Designing a nanobody against a Burkholderiales restriction endonuclease

The nanobody studied here covers a patch of β-strands and an adjoining loop on a restriction endonuclease from Burkholderiales. This surface offers nonpolar side chains to rest against, backbone groups available for hydrogen bonding, and some charged residues.

Target sequence: MRRIPREWLQYQYLDPEKILLGLREIARTFPLHELHYHSRTLRTRNLRKYGEGRQAALFCFGMSQALGTKVSFAQVERQDYDLVATYELDGDVNFVPVQLKEWAPDFLPSPEPLQVALDKLAKYADSNDLVVAFHLNRETKVTLSELSLPRSIGGLWFYGCTEPSQNHWTLIGDLLKEAVAYEFVHPEV

Starting nanobody: QVQLQESGGGLVQAGGSLRLSCAASGRTDSIKKMGWFRQAPGKEREFVAAILFAFGLINYADSVKGRFTISRDNAKNTVYLQMNSLKPEDTAVYYCAANLSLGSLTDFDYWGQGTQVTVSS

Every structure and every verdict on binding below comes from calculation, with no experimental measurement behind it. Residues are numbered sequentially along each chain, without an antibody numbering scheme.

At the start, the binder's CDR2 loop runs beside target residues T140 to L144, with F55 and I58 making backbone hydrogen bonds. In CDR3, L102 rests against target A181 and E183, while G103 pairs with the backbone of A181. K32 in CDR1 forms a salt bridge with target E183, as framework R72 does with target E139. Each variant is made from, and compared with, the best design so far, called the reference.

1. F55G and L57A, together in CDR2, are predicted to be tolerated, with little change in rank. F55 lies against target L136, G160 and T170 and hydrogen-bonds to T140 and K141, whereas glycine only grazes T140 and T162. A57 loosens the contact with target V142, and binder A54 leaves target T170. New contacts may compensate: binder Y60 and K65 reach target S145, and binder L105 meets target A179. Neither substitution is kept.

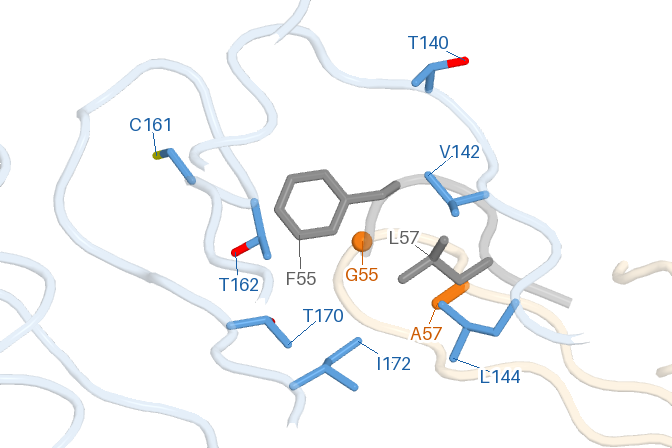
F55G and L57A near target T140, V142, T162 and T170, with old side chains in gray, new ones in orange and target residues in blue. The close-ups each come from a single predicted structure, whose polar contacts are dashed; only those that persist from model to model count as bonds in the text.

2. G103D, in CDR3, is strongly disfavored by the calculation. The glycine makes a backbone hydrogen bond with target A181, but with aspartate the nanobody cannot be placed reliably on the target. Such a close approach between backbones may leave little room for a side chain. The reference keeps G103.

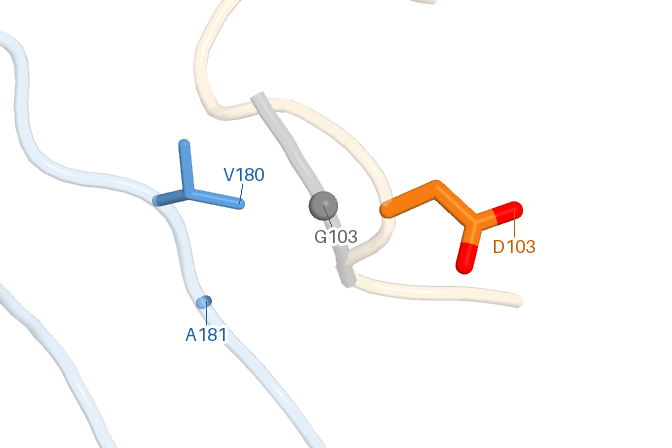
G103D beside target V180 and A181.

3. With S101N in CDR3, computed binding stays about level. Serine only brushes target E183, and asparagine finds no lasting partner, so this position seems to contribute little with either polar side chain. Serine stays.

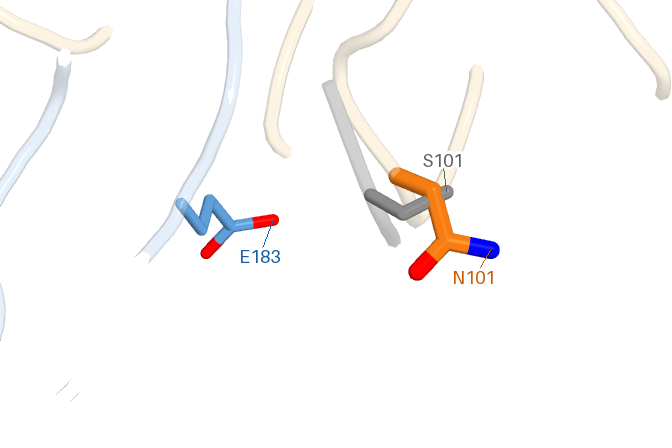
S101N near target E183.

4. The variant combining L57I in CDR2 with D107E in CDR3 ranks higher and becomes the reference. Leucine leans on target V142, while isoleucine, which branches nearer the backbone, settles against L144 and I172. Binder F55 also gains contact with target R138 and C161. Position 107 has no stable target contact before or after. A better nonpolar fit at 57 is therefore the likelier explanation, although the substitutions are not tested separately. Both are carried forward.

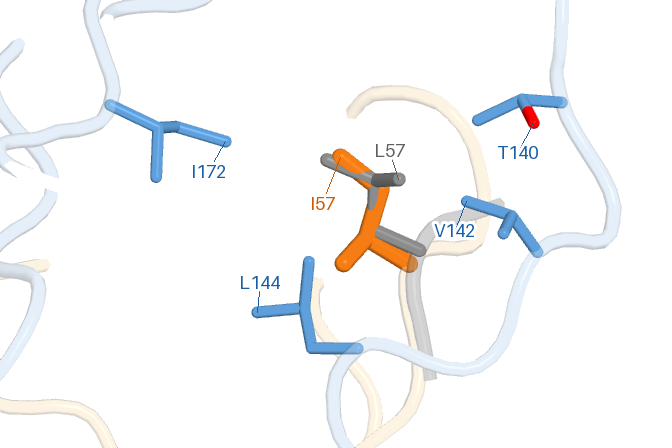
L57I among target T140, V142, L144 and I172.

5. S104G, in CDR3, is predicted to be harmless but brings no gain. Serine skims target V180, and glycine is similarly loose against A179 and V180, suggesting that the hydroxyl does little at the interface. The reference is unchanged.

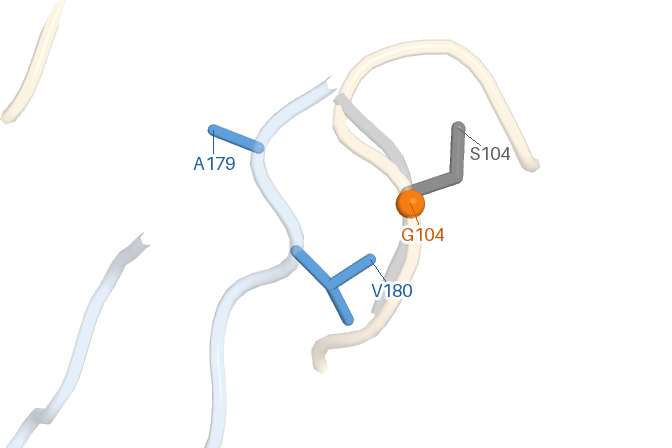
S104G next to target A179 and V180.

6. K32N, in CDR1, sends computed binding sharply down. The long, positively charged lysine lies along target E183 and forms a salt bridge with it. Asparagine is shorter and neutral, and hardly reaches the glutamate. Binder F55 also loses target R138, but the missing charge pair is the most plausible cause. K32 is retained.

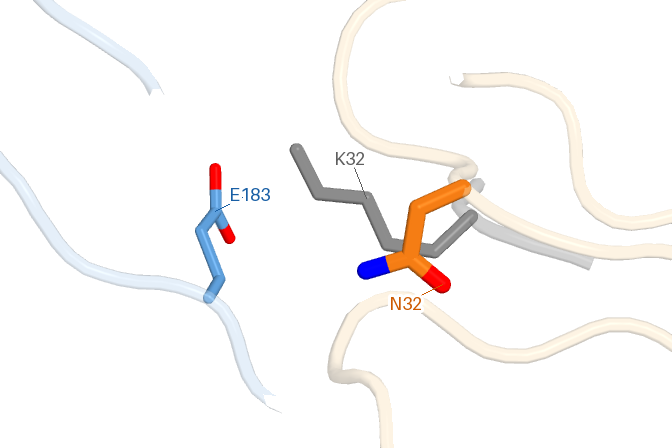
K32N near target E183.

7. G103E, in CDR3, ranks far lower and is discarded. In place of glycine's backbone pairing with target A181, the calculation offers no trustworthy arrangement of the complex. Glutamate holds its charge farther out than aspartate does, yet fares similarly, which is consistent with crowding near the backbone.

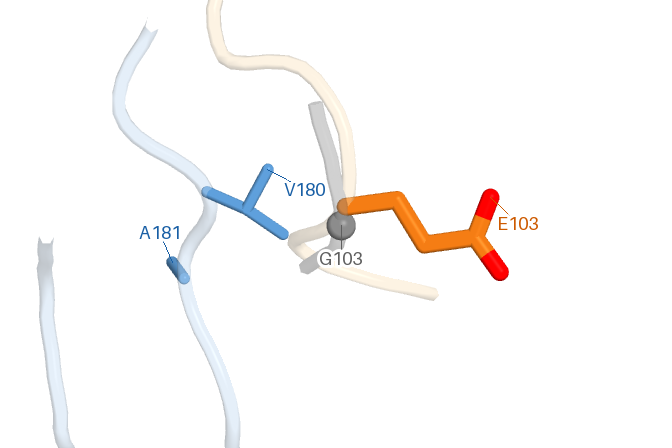
G103E beside target V180 and A181.

8. G103P is predicted to be severely damaging. Again the modelled complex is too uncertain to interpret. Proline is uncharged, so charge alone seems unlikely to explain this position's sensitivity. Its ring adds bulk, restricts the backbone and removes the amide hydrogen, any of which could upset the pairing with target A181. Glycine remains.

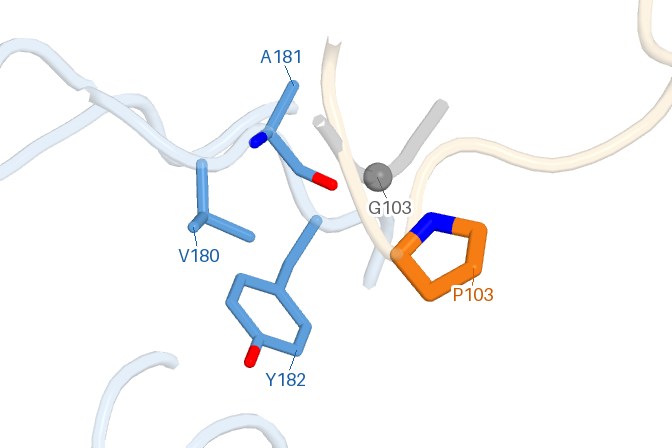
G103P with target V180, A181 and Y182.

9. K32W in CDR1 and L102I in CDR3 are, as a pair, heavily disfavored by the calculation. In the reference, both positions converge on target E183, and L102 also covers target A181. The variant has no dependable placement. Tryptophan cannot supply lysine's salt bridge, which fits the K32N result, but the effect of L102I cannot be separated out. Both are dropped.

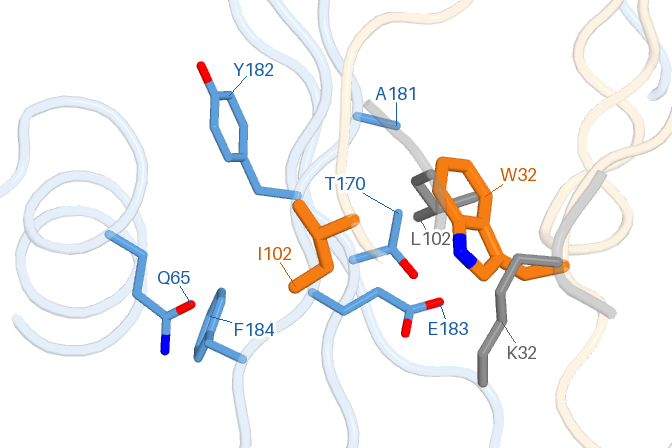
K32W and L102I around target T170, A181, Y182 and E183.

10. Computed binding goes down with L102F alone. Phenylalanine preserves leucine's contacts with target A181 and E183 and adds T170. Over in CDR2, however, F55 loses target R138 and C161, and I58 loses its packing against target T143. The larger ring may nudge the neighboring loop out of place, so that a local gain costs more elsewhere. The reference keeps leucine.

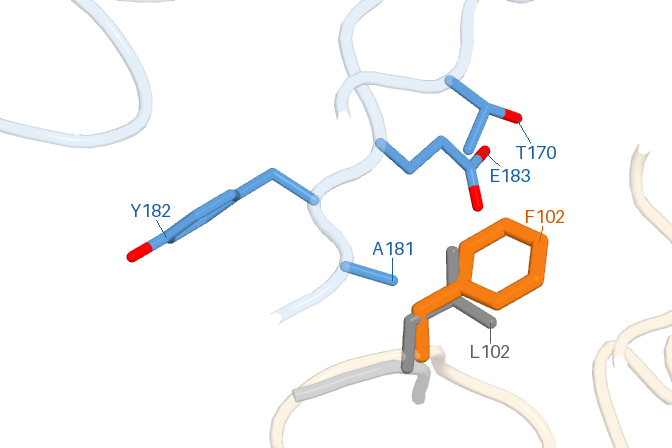
L102F with target T170, A181, Y182 and E183.

11. The adjacent CDR2 substitutions I57T and I58M are predicted to be harmful. Threonine, smaller and more polar, keeps target L144 but trades I172 for V142. Methionine preserves the backbone bonds to target V142 and L144, while its packing moves from T143 to K141 and V142. Binder F55 also loses target C161. With that backbone pairing intact, poorer side-chain fit at either position is a reasonable inference. Both isoleucines stay.

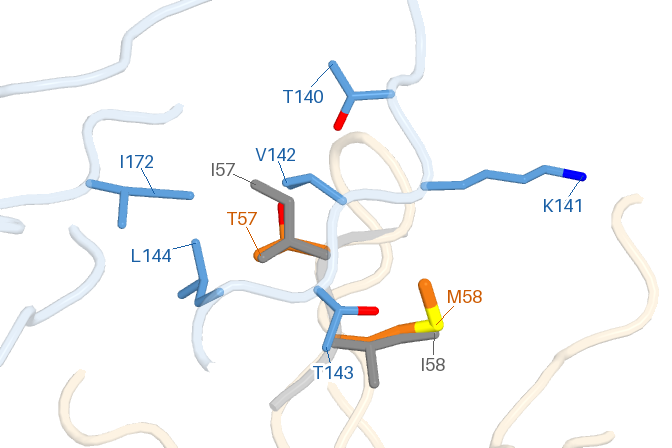
I57T and I58M alongside target K141, V142, T143, L144 and I172.

12. L105Y, in CDR3, ranks much lower and is set aside. Leucine sits lightly against target L144 and A179, whereas tyrosine just reaches E178. Binder K32 also stops lying snugly against target E183. The bulkier ring may disturb the seating of the loop, but these modest contact changes do not fully explain so large a drop.

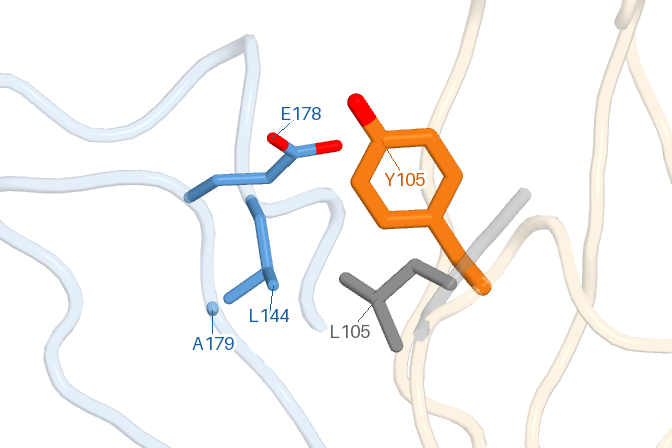
L105Y near target L144, E178 and A179.

13. G56E, in CDR2, is favored by the calculation and enters the reference. Glycine makes only glancing contact with target E139, T140 and V142, while glutamate forms a backbone-to-backbone hydrogen bond with V142. Binder I58 also gains target K141. In exchange, binder K32 loses its packing against target E183, and F55 its backbone pairing with target T140. Because the new bond uses main-chain atoms, the benefit may come from steadying a flexible loop in a suitable shape.

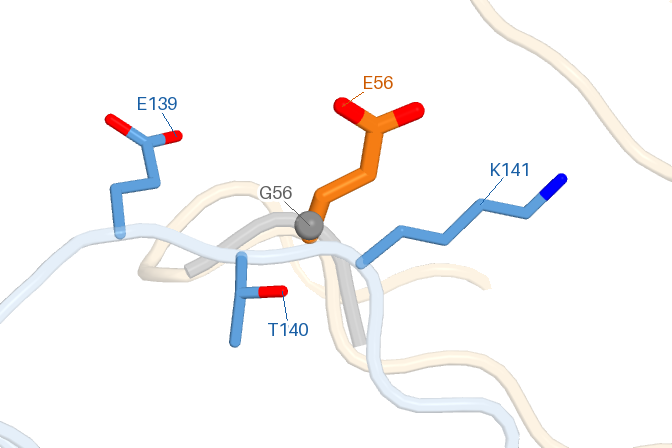
G56E near target E139, T140 and K141.

14. When L52T in CDR2 is combined with G103T in CDR3, computed binding goes down steeply. Position 52 loses its faint contact with target I172 and A181. T103 stays loosely near target V180, A181 and Y182 but lacks glycine's backbone bond. Binder I57, N59 and L105 gain contacts with target V142, L144 and A181, respectively, without rescuing the variant. The earlier results at 103 point to G103T, though L52T may contribute. Neither is kept.

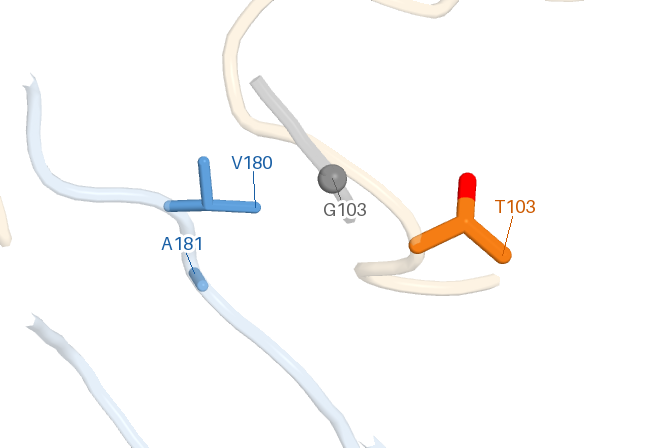
G103T beside target V180 and A181.

15. L52E in CDR2 with L102G in CDR3 is predicted to be very harmful. Glutamate presses against target T170 and A181, where leucine had only light contact with I172 and A181, but it brings negative charge close to target E183. Glycine gives up L102's cover over target A181, Y182 and E183. Binder K32 loses its salt bridge, and F55 and I58 lose target E139 and K141, respectively. Repulsion and lost packing probably both matter, in unknown shares. The reference stands.

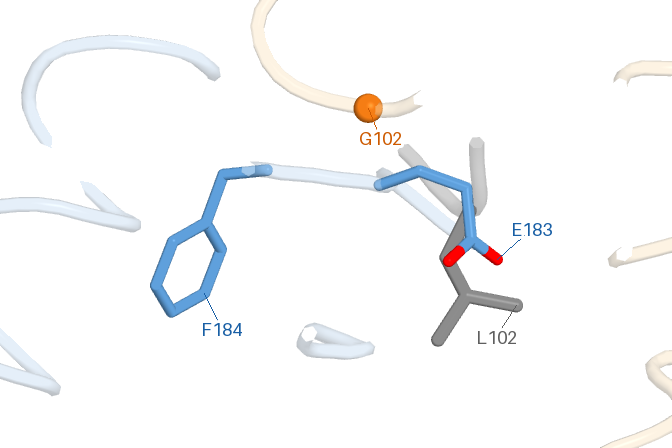
L102G near target E183 and F184, with the old binder laid onto the new pose.

16. F55L, in CDR2, is predicted to be advantageous and gives a new reference. Phenylalanine spreads across target L136, R138, E139, G160, C161, T162 and T170, while leucine holds only G160 and T170. Polar interactions appear nearby: the backbone of binder A54 bonds to target T162, binder E56 forms a salt bridge with target K141, and binder N59 bonds to the backbone of target S145. The smaller side chain may let the loop seat better, in keeping with the tolerated variant that contains F55G.

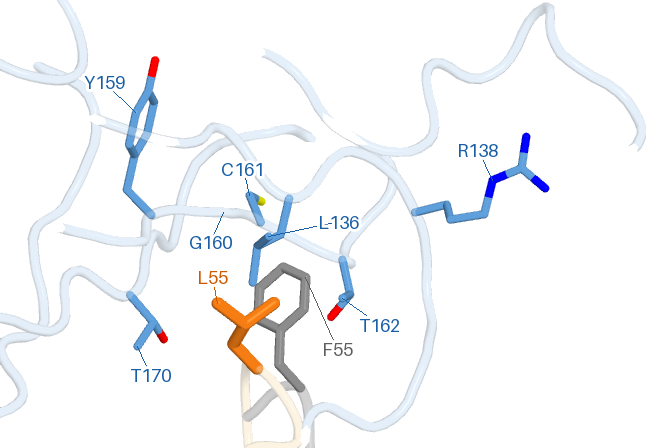
F55L among target L136, R138, G160, T162 and T170.

17. L102W and L105I, both in CDR3, together rank far lower. Tryptophan keeps leucine's contacts with target A181, Y182 and E183 and adds a hydrogen bond to E183. I105 remains loosely near target L144 and A179 but no longer reaches I172. Meanwhile, binder A54 loses its bond to target T162, and E56 its salt bridge with target K141. As with L102F, bulk at 102 may unsettle CDR2, although L105I could share the blame. Neither is adopted.

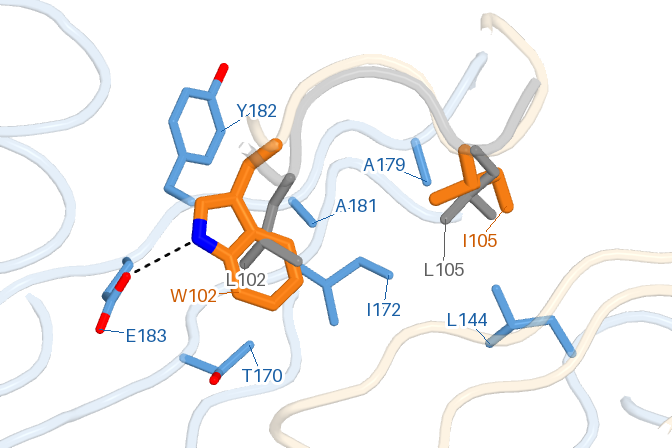
L102W and L105I with target L144, A179, A181, Y182 and E183.

The best design overall is variant 16, which carries F55L, G56E, L57I and D107E. It ranks far higher than the starting nanobody, and its interface is predicted with confidence.

Final nanobody: QVQLQESGGGLVQAGGSLRLSCAASGRTDSIKKMGWFRQAPGKEREFVAAILFALEIINYADSVKGRFTISRDNAKNTVYLQMNSLKPEDTAVYYCAANLSLGSLTEFDYWGQGTQVTVSS

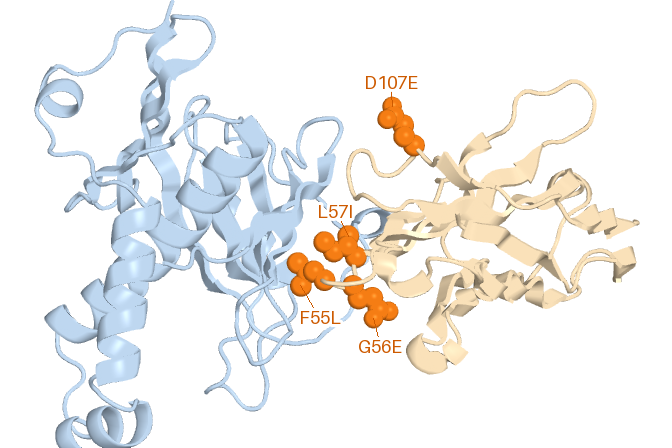
The whole final complex, with the target in pale blue, the binder in pale orange and side chains that differ from the start as orange spheres.

Against this target, the predictions favor a CDR2 that pairs its backbone with target V142 and L144 through binder positions 56 and 58. They favor moderately sized nonpolar side chains around that pairing: leucine at 55 against target G160 and T170, isoleucine at 57 against L144 and I172, and isoleucine at 58 against T143. Glutamate at 56 complements target K141. Hydrogen bonds from binder A54 to target T162, and from binder N59, Y60 and K65 to target S145, flank this stretch.

Around target A181 and E183, the predictions favor lysine at 32 for the salt bridge, leucine at 102 for packing and glycine at 103 for the backbone bond. They argue against replacing that glycine, removing the positive charge at 32, or placing aromatic rings at 102 or 105. Less certainly, they also argue against an acidic residue at 52, close to target E183.